# Reading the GldC surface, one edit at a time

The target is the gliding motility protein GldC from Chitinophagaceae, and the binder is an antibody Fv, a paired heavy-chain and light-chain variable domain. The antibody covers two neighboring target helices, V63 to Q72 and K99 to N113, plus the loop K59 to M62 and a few residues beside them, including D19 and K37. This surface is strongly charged, with acids such as D60, D64, E65 and D68 close to bases such as K37, K99 and R106. M62 offers a greasy spot, Y71 an aromatic one.

Target sequence: MHKSTISIDVVLDDNKVPDHISWKASDSSADDAQAAKAMMVAFWDSADKSALRMDLWTKDMMVDEMGDFFYQTLSSMSDTLKRATNYGDLAEDLKAFSKTFNEKFRAKQIAENKAD

Starting design: VH: QVQLQQSDAELVKPGASVKISCKASGYKNKRYEIHWVKQKPEQGLEWIGYINVEFGRTKYNEKFKGKATLTADKSSSTAYMQLNSLTSEDSAVYFCKMYPFGYWGQGTTLTVSS VL: DIVMTQSQKFMSTSLGNRVSVTCKASQNVQLNVAWFQQKPGQSPKTLIYSADMRASGVPDRFTGSGSGTDFTLTINNVQSEDLAEYFCQQSFSLPVTFGGGTKLEIK

Predicted complex (target, then binder):
């Protein structure tokens, strides 16, 4: 039996908005906490069969940066799905969607942020 | 279209300071970062740091702390990099780069000569 | 600091050929790699971000691939205007670091 600890510290401003997020894993070779601009955590509750989610981001997280975060998260989820289930076809579908999502997100941001 | 316009080339004496500007145009959102990159002739690219233009938050490569100071004027969409205590090692072309989208400025050549 | 290594400093090819520029990270950087093109006397131009996503306006003959530590920029149907130096960059961990560059010559 080995205990592993993941610690997440969130500093909130006066309006309860995250100003700083840091995390550390006890089994990590890194000696110092790592900073993050955003986090997405999901817990599968065995009793309720539901995903309990904690999604936070700091005030300086940019919308375009959120798009990149979603893309990489979705892409990584496709890899996890393949390893966990061996359903390669579904993993491929999820990966393809992640690329399409990112392309559309980027196109939307370009259109909305170009000066007239 | 989005453009990053940098200030003109500088010729300065050792020990002086210089302030290089990077003005963003064609982008109406104020939520972006300006990254600064150093390139010496026949050498690679070296990241100096960034500033979030809306909030003024900065991050620096430890190598450039004390050498570079990043500031921004949100109202004019202009970022600045001040380089202090100049030596010949600071002679380089300096680029600004926008995140997101990765637009690059045209570069500012700094020559430090006695 | 994460070291980005481009083992090929020079490459030579002919028009119409396919070339691959490689980049290796000293640590897992996931998908956090960009590729830039720098033509002589010019500033860099972003080609690829997030390892495999093409920047706006970049021809589809440029493709990026890889994840983790091994990354590739592939140029299909090389054109004369592709004469340039190509750099990879990681942005997974600060400080942002660049590869040493690969100069592509057209013969």
């Amino acid at each position: 039996m080995h205990k592993s600890t993941i610690s997440i510290d969130v500093v909130l401003d006066d309006n309860k908005v995250p100003d700083h997020i840091s995390w550390k894993a006890s089994d990590s070779s890194a000696d110092d906490a790592q900073a993050a601009k955003a986090m997405m955590v999901a817990f599968w509750d065995s009793a309720d069969k539901s995903a309990l989610r904690m999604d936070l981001w700091t005030k300086d997280m940019m919308v375009d940066e959120m798009g990149d975060f979603f893309y990489q998260t979705l892409s990584s989820m496709s890899d996890t799905l393949k390893r966990a289930t061996n359903y390669g076809d579904l993993a491929e579908d999820l990966k393809a969607f992640s690329k399409t999502f990112n392309e559309k997100f980027r196109a939307k941001q370009i259109a909305e942020n170009k000066a007239d | 279209q989005v453009q990053l316009q940098q200030s003109d080339a500088e010729l300065v004496k050792p020990g002086a300071s210089v302030k290089i500007s990077c003005k963003a145009s064609g982008y109406k959102n104020k939520r972006y970062e300006i990254h600064w990159v150093k390139q010496k002739p026949e050498q690679g690219l070296e990241w100096i740091g960034y500033i979030n233009v809306e909030f003024g938050r900065t991050k620096y490569n430890e190598k450039f702390k004390g050498k570079a100071t990043l500031t921004a004027d949100k109202s004019s969409s202009t970022a600045y990099m001040q380089l202090n205590s100049l030596t010949s090692e600071d002679s380089a072309v300096y680029f600004c780069k926008m995140y997101p989208f990765g637009y690059w400025g045209q570069g500012t050549t700094l020559t430090v000569s006695s | 600091d994460i070291v980005m290594t481009q083992s090929q400093k020079f490459m030579s090819t002919s028009l119409g050929n396919r070339v691959s520029v490689t980049c290796k990270a000293s640590q897992n950087v996931q998908l956090n790699v960009a590729w830039f093109q720098q033509k002589p006397g010019q500033s860099p131009k972003t080609l690829i971000y997030s390892a495999d996503m093409r920047a706006s306006g970049v021809p589809d003959r440029f493709t990026g691939s890889g994840s983790g530590t091994d990354f590739t920029l592939t140029i299909n149907n090389v054109q004369s205007e592709d004469l340039a130096e190509y750099f990879c960059q990681q942005s997974f961990s600060l400080p942002v670091t660049f590869g040493g560059g690969t100069k592509l010559e057209i013969k």

Residues are numbered sequentially along each chain, not by an antibody scheme. Every structure and every effect on binding here is computed by a structure prediction model; nothing has been measured. Each mutant is built on the best design so far and compared with it, and replaces it only if it ranks better.

## The CDR-H3 tip, between D64 and R106

Heavy-chain F101 sits at the tip of CDR-H3, against target D64, R106, Q109 and I110. Light-chain L94, in CDR-L3, has no lasting contact with the target. What happens with heavy-chain F101→L + light-chain L94→I?

Prediction: the mutant ranks better and becomes the best design so far. L101 keeps R106 and I110 but lets go of D64 and Q109, while I94 still has no target contact. A smaller greasy side chain may suit this spot, but the two edits are not separated and the contacts do not explain the gain.

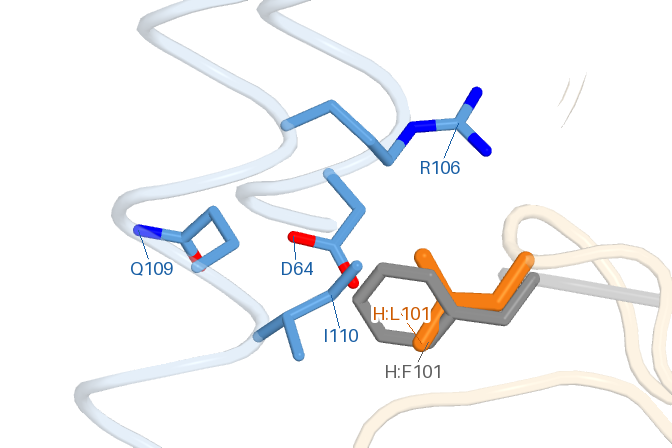
Heavy-chain F101→L, with the old side chain in gray, the new one in orange and target residues D64, R106, Q109 and I110 in blue. Only one of the repeated predictions is pictured each time, with dashes for its possible hydrogen bonds; only those that persist from model to model count as bonds in the text.

Next door, heavy-chain P100 lies against target M62, D64 and E65. Can a long, positive side chain work among these acids, as in heavy-chain P100→R?

Prediction: this one ranks worse, so P100 stays. R100 does form a salt bridge with D68 and a hydrogen bond to N102. Elsewhere, though, heavy-chain Y27 loses its hydrogen bond to D64 and light-chain Y49 loses one to N102. Perhaps the new charge pairing does not repay those losses.

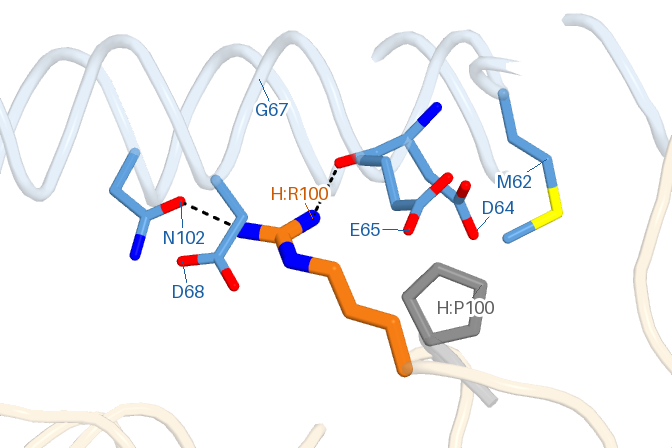
Heavy-chain P100→R beside target residues M62, D64, E65, G67, D68 and N102.

## CDR-H1 over the K59 to M62 loop

Heavy-chain R31, in CDR-H1, hydrogen-bonds to the backbone of target K59 and M61. Light-chain V96, in CDR-L3, does not reach the target. How does P100→R fare in company, as heavy-chain R31→N + heavy-chain P100→R + light-chain V96→F?

Prediction: the triple mutant ranks better, and all three edits stay. N31 rests against D60 and M62 and hydrogen-bonds to the backbone of M61. R100 again pairs with D68, and F96 remains clear of the target. Since P100→R alone ranked worse, the gain probably depends on its partners, but this mutant cannot say which.

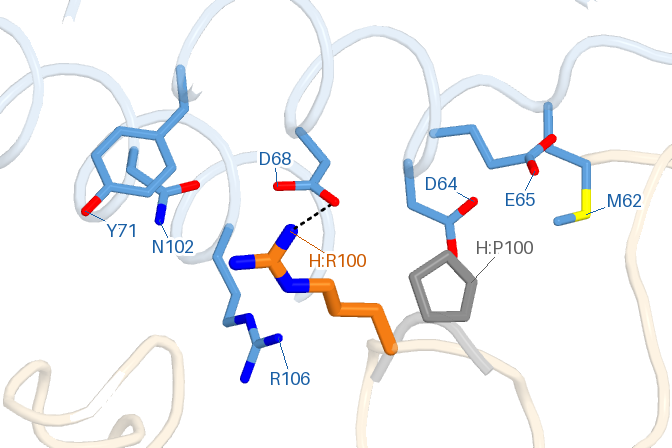
Heavy-chain P100→R beside target residues M62, D64, E65, D68, Y71, N102 and R106.

Now the best design so far has N31 touching D60, M62 and the M61 backbone, and heavy-chain Y99 against M62 and E65. What do heavy-chain N31→R + heavy-chain Y99→F do together?

Prediction: a large drop; the mutant ranks far worse and is set aside. R31 hydrogen-bonds to the K59 backbone but gives up the contacts N31 had, and F99 only grazes D64. The lost contacts on both sides fit the result, though the pair does not show which edit matters more.

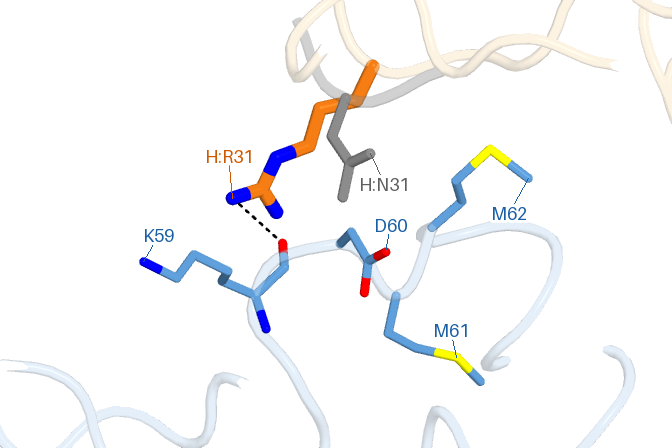
Heavy-chain N31→R beside target residues K59, D60, M61 and M62.

Heavy-chain E33, also in CDR-H1, forms a salt bridge with target K37 and leans on M62, despite sitting near the like-charged E65. Could greasy side chains serve here, with heavy-chain N31→V + heavy-chain E33→M?

Prediction: far worse again, and neither edit is kept. The model places neither new side chain reliably, so there are no new contacts to read. Neither valine nor methionine can replace the polar and charged contacts of the originals, which may be the reason, but the blame cannot be divided.

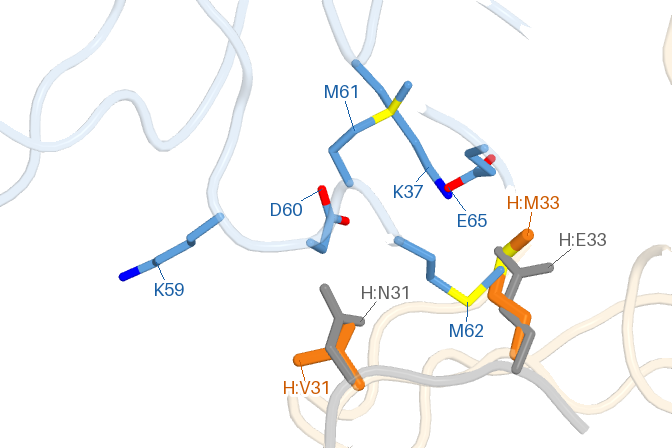
Heavy-chain N31→V and E33→M beside target residues K37, K59, D60, M61, M62 and E65.

## CDR-H3 and CDR-H1 on either side of M62

Does heavy-chain Y99 need its ring, which lies against target M62 and E65? Heavy-chain Y99→Q tests this alone.

Prediction: about the same, so Y99 stays. Q99 still touches M62 and swaps E65 for D64, to which it also hydrogen-bonds. A polar side chain of moderate size seems able to stand in for the ring.

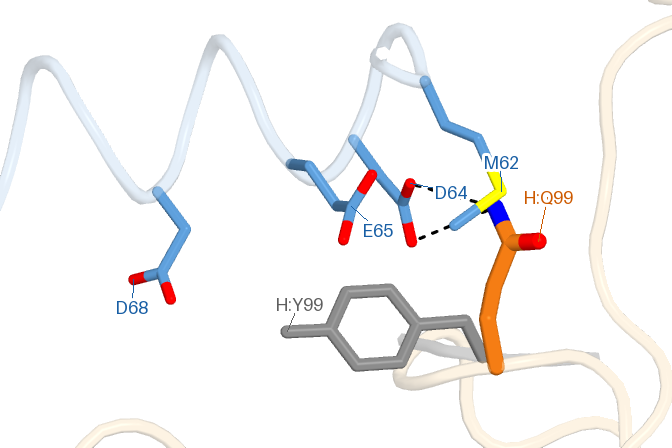
Heavy-chain Y99→Q beside target residues M62, D64, E65 and D68.

Heavy-chain N31→R now comes back without a partner. N31 still touches D60 and M62 and hydrogen-bonds to the M61 backbone. How much does this edit do by itself?

Prediction: on its own it ranks far worse, and N31 stays. R31 merely brushes K59 and M62. The larger, positive side chain may be poorly placed so near K59. This edit alone brings a large drop, so the earlier pair says little about Y99→F.

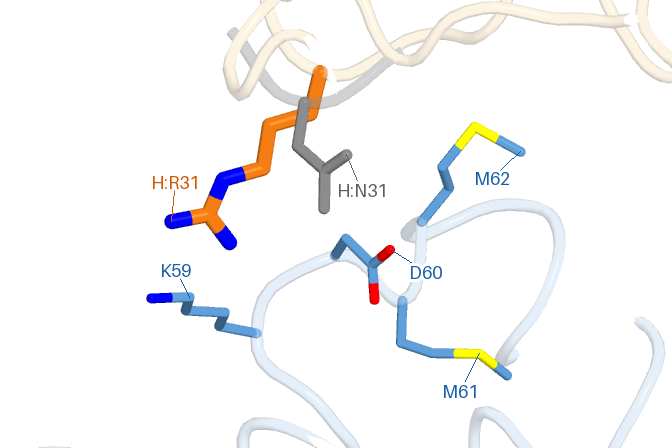
Heavy-chain N31→R, without a partner edit, beside target residues K59, D60, M61 and M62.

## CDR-L1 near Y71, and the outer edge of CDR-H1

Light-chain L31, in CDR-L1, only skims target Y71. Would a large aromatic side chain find more to hold, as in light-chain L31→W?

Prediction: no real change in rank, and L31 stays. W31 does spread over Y71, Q72 and S75, so added contact area here does not seem to be worth much by itself.

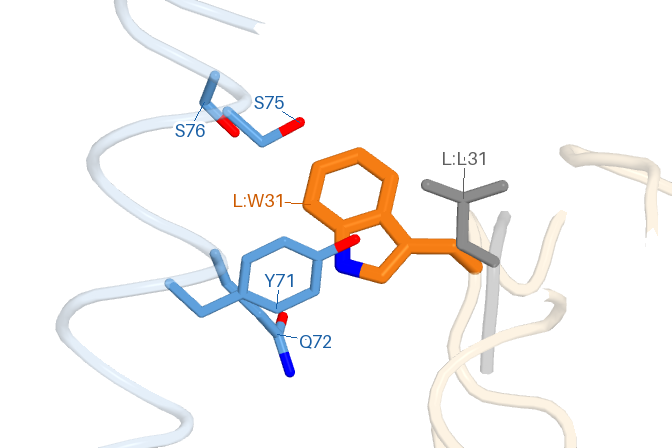
Light-chain L31→W beside target residues Y71, Q72, S75 and S76.

At the far edge of CDR-H1, heavy-chain Y27 rests on target N113, while G26 and N29 have only passing contact with N113 and V63. What follows from heavy-chain G26→D + heavy-chain Y27→G + heavy-chain N29→E?

Prediction: the mutant ranks worse, and none of the three edits is kept. D26 lies close to D116, a like charge, and G27 and E29 hold nothing on the target. Repulsion at D116 and the loss of the tyrosine are both plausible causes, but they arrive together.

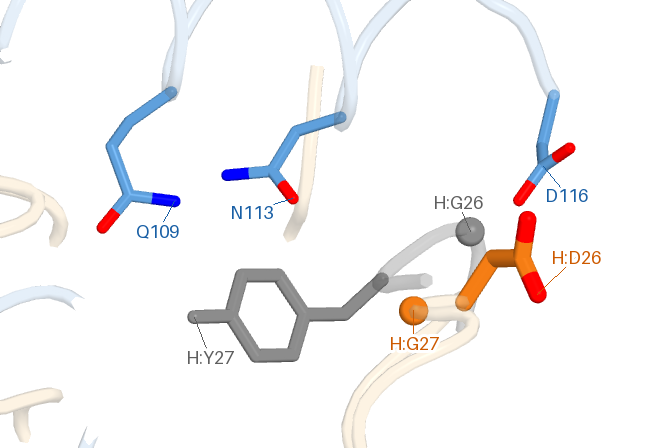
Heavy-chain G26→D and Y27→G beside target residues Q109, N113 and D116.

## Around D68, where the two chains meet

Heavy-chain R100 has a salt bridge with target D68, and its backbone hydrogen-bonds to R106. What if the charge is reversed, with heavy-chain R100→E?

Prediction: the rank hardly moves, and R100 stays. E100 sits near D64 and D68, both like charges, while the backbone hydrogen bond to R106 remains. The charges alone would suggest a loss, so the contacts do not explain this tolerance.

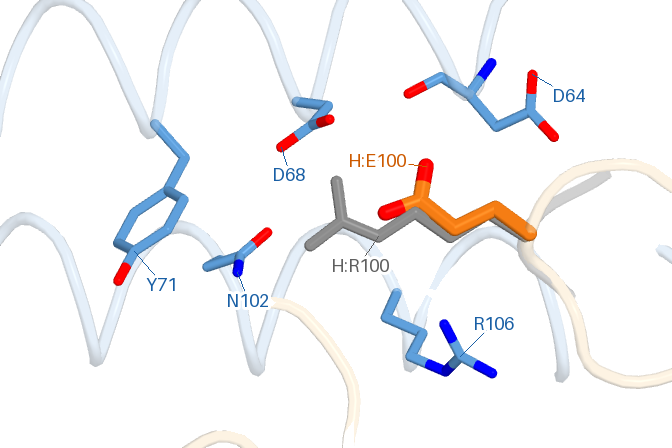
Heavy-chain R100→E beside target residues D64, D68, Y71, N102 and R106.

Light-chain S50, in CDR-L2, touches the target's Y71. Does a bigger, greasy side chain help, as in light-chain S50→I?

Prediction: this mutant is level with the best design so far, which keeps S50. I50 reaches both D68 and Y71, but heavy-chain R100 loses its contact along D68 and its backbone hydrogen bond to R106. The gains and losses may roughly cancel.

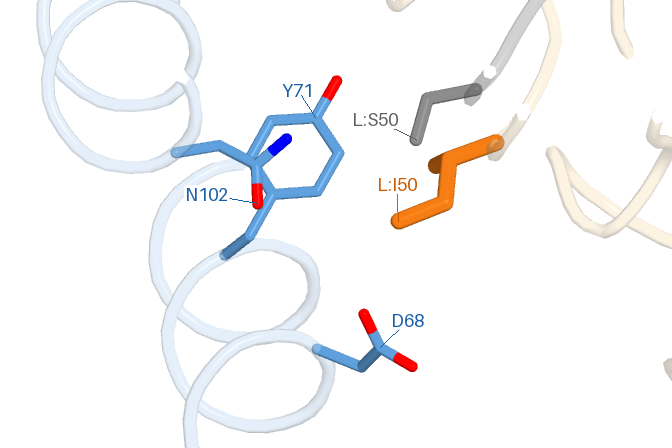
Light-chain S50→I beside target residues D68, Y71 and N102.

Two charged heavy-chain residues can also be neutralized at once. E33 pairs with target K37 and R100 with D68. What becomes of heavy-chain E33→Q + heavy-chain R100→Q?

Prediction: it ranks far worse, and both charges stay. Q33 keeps M62 but not the salt bridge with K37, and Q100 moves from D68 to D64. Losing both salt bridges is a likely cause. R100→E was tolerated, which hints that E33 matters more, but E33→Q is never tried alone.

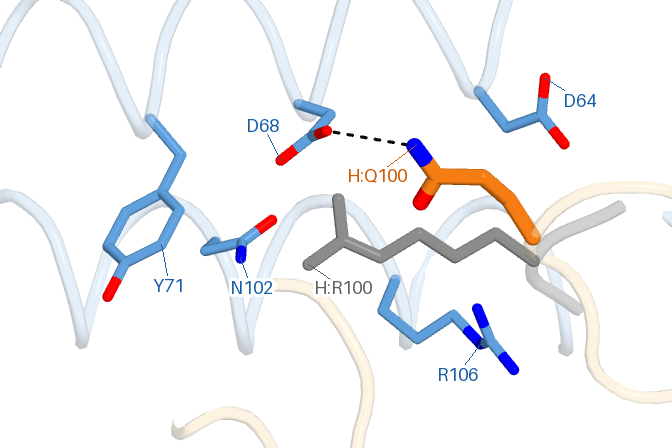
Heavy-chain R100→Q beside target residues D64, D68, Y71, N102 and R106.

## Both chains again: CDR-L1, CDR-H1 and CDR-L2

Back at light-chain L31, still skimming target Y71, what does a flexible, greasy side chain do in light-chain L31→M?

Prediction: it ranks better, and M31 joins the best design so far. Yet M31 touches Y71 as lightly as L31 did. Nearby, light-chain S50 gains a hydrogen bond to N102. The contacts at position 31 do not explain the improvement.

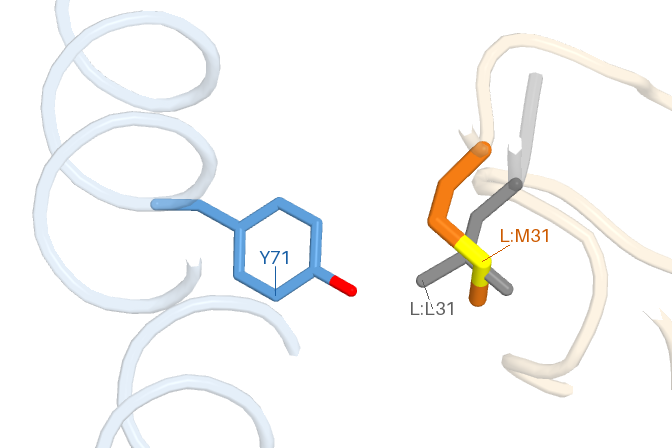
Light-chain L31→M beside target residue Y71.

Heavy-chain E33 still bridges to target K37, and light-chain M53, in CDR-L2, lies against K99 and E103. How does the interface take heavy-chain E33→Y + light-chain M53→E?

Prediction: a steep fall to far worse, so both originals remain. Neither new side chain has a position the model can vouch for. Tyrosine cannot supply the negative charge that pairs with K37, which may contribute, but the share due to M53→E is unknown.

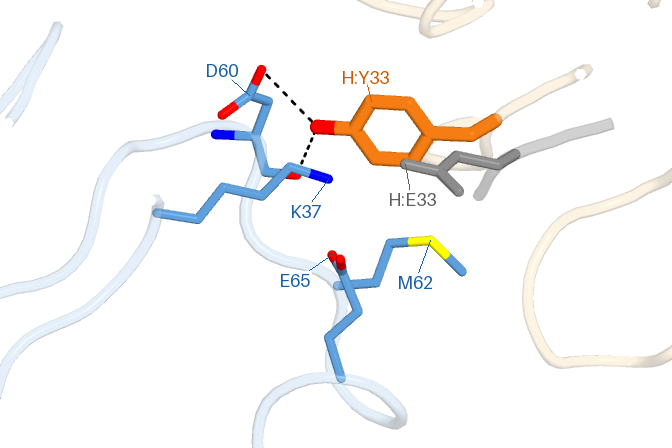
Heavy-chain E33→Y beside target residues K37, D60, M62 and E65.

Asparagine and aspartate are nearly the same size. Is heavy-chain N31, with its contacts to target D60, M62 and the M61 backbone, replaceable by its charged twin in heavy-chain N31→D?

Prediction: far worse, and N31 holds its place. D31 has only slight contact with M61 and M62, even though other CDR-H1 residues gain hydrogen bonds to N113 and A115. With size almost unchanged, the likely problem is a negative charge near D60.

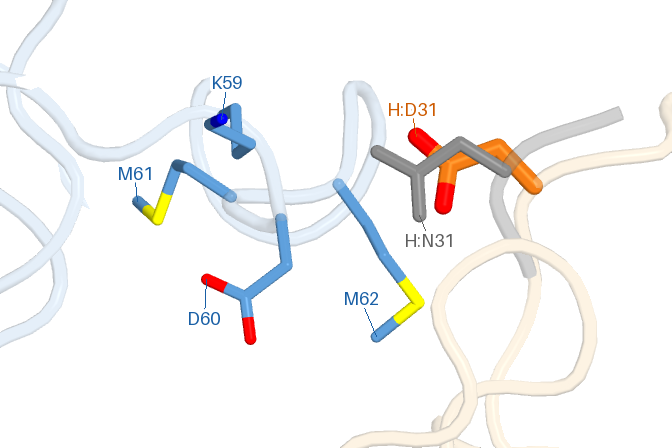
Heavy-chain N31→D beside target residues K59, D60, M61 and M62.

## CDR-H2 on the acidic side, CDR-L2 on the K99 helix

Heavy-chain F55, in CDR-H2, lies over target K59 and D60. Light-chain A55 just meets R106, and light-chain S56 touches nothing lasting. What does the set heavy-chain F55→N + light-chain A55→Y + light-chain S56→T do?

Prediction: the triple mutant ranks far worse and is dropped. N55 hydrogen-bonds to D60, Y55 reaches I110 and T56 comes near it. Losing the broad aromatic face of F55 may outweigh these gains, but the three edits are never separated.

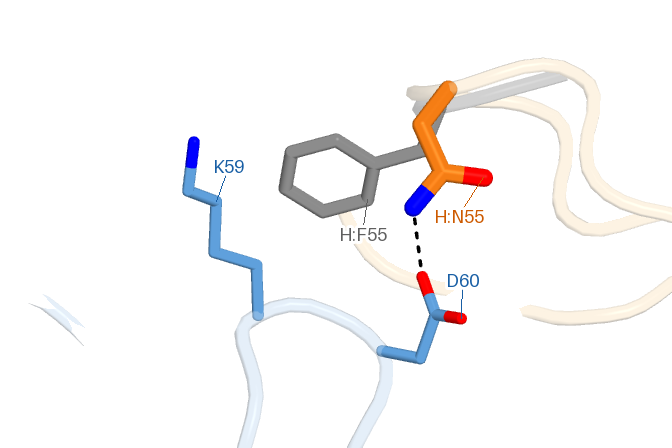
Heavy-chain F55→N beside target residues K59 and D60.

Heavy-chain G102, in CDR-H3, just meets target R106, and light-chain M53 rests on K99 and E103. Is there room for more polar character in heavy-chain G102→D + light-chain M53→Q?

Prediction: yes, the pair ranks better and both edits are kept. Q53 hydrogen-bonds to N102 and to the K99 backbone, while D102 has no more than light contact with R106. The new hydrogen bonds are the clearest visible gain, though D102 may contribute too.

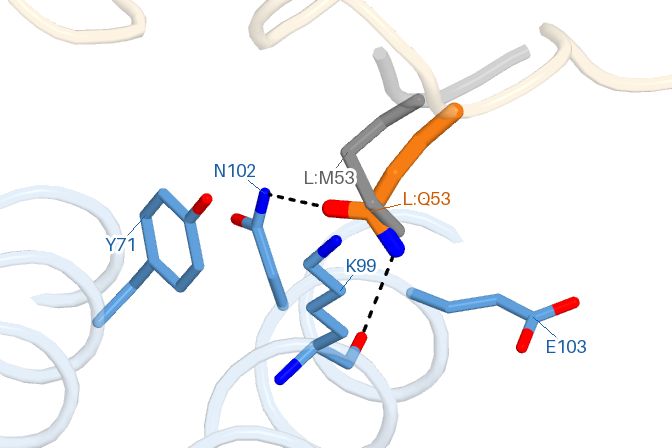
Light-chain M53→Q beside target residues Y71, K99, N102 and E103.

Heavy-chain R57, in CDR-H2, forms salt bridges with target D19 and D60, and light-chain Q53 holds K99 and N102. What happens with heavy-chain R57→L + light-chain Q53→H?

Prediction: the mutant ranks worse, and R57 and Q53 stay. H53 keeps the hydrogen bonds of Q53 and also touches Y71 and E103. L57 still lies against D60 but has no charge to offer either acid. That loss is the likelier cause, although the edits come as a pair.

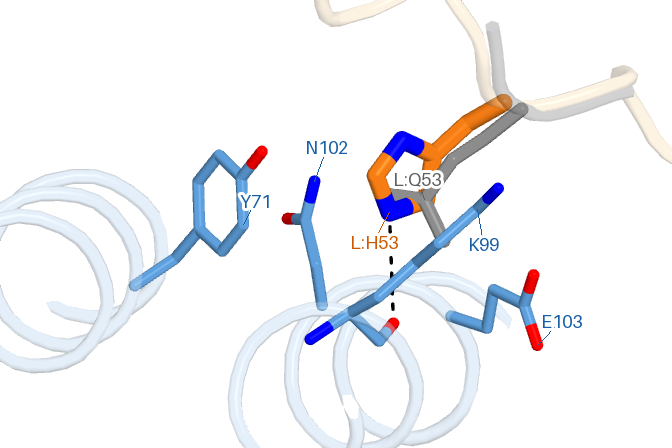
Light-chain Q53→H beside target residues Y71, K99, N102 and E103.

## The final design

The best design overall is the mutant that brought in heavy-chain D102 and light-chain Q53. It also carries heavy-chain N31, R100 and L101 and light-chain M31, I94 and F96. It ranks far better than the starting design, and its predicted interface is confident.

Final design: VH: QVQLQQSDAELVKPGASVKISCKASGYKNKNYEIHWVKQKPEQGLEWIGYINVEFGRTKYNEKFKGKATLTADKSSSTAYMQLNSLTSEDSAVYFCKMYRLDYWGQGTTLTVSS VL: DIVMTQSQKFMSTSLGNRVSVTCKASQNVQMNVAWFQQKPGQSPKTLIYSADQRASGVPDRFTGSGSGTDFTLTINNVQSEDLAEYFCQQSFSIPFTFGGGTKLEIK

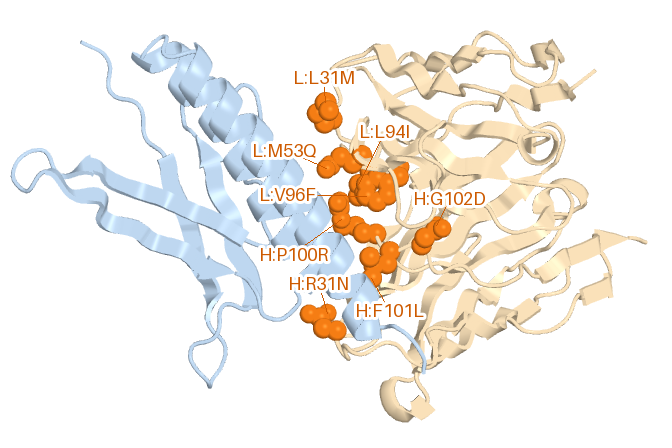
The whole final complex, with the target in pale blue, the binder in pale orange and the side chains that differ from the start as orange spheres.

## What this target wants from a binder

The clearest lesson is at heavy-chain position 31, beside target D60, M61 and M62. The predictions favor a small, neutral, polar asparagine. Arginine and aspartate each rank far worse as single edits, and valine fails in a pair.

At heavy-chain 33, a negative charge facing K37 looks valuable. Methionine, glutamine and tyrosine all appear in mutants that rank far worse, but always with a second edit. In CDR-H2, the predictions likewise favor a positive side chain at 57, between D19 and D60, and an aromatic one at 55, over K59 and D60. Those lessons also rest on combined edits.

CDR-H3 is more forgiving. Position 99 accepts tyrosine or glutamine, and position 100 accepts arginine or glutamate in the later background, so the salt bridge with D68 seems dispensable. Leucine at 101 came in with a better-ranked pair.

On the light chain, methionine is favored at 31, for reasons the contacts leave open, and more bulk there or at 50 brings no gain. At 53, a polar, uncharged glutamine that reaches K99 and N102 looks promising, with credit shared with heavy-chain D102.

What the predictions advise against is extra negative charge near D60, and probably near D116, and giving up the charges that face K37, D19 and D60. New contacts alone are a poor guide: several mutants gain them and rank no better.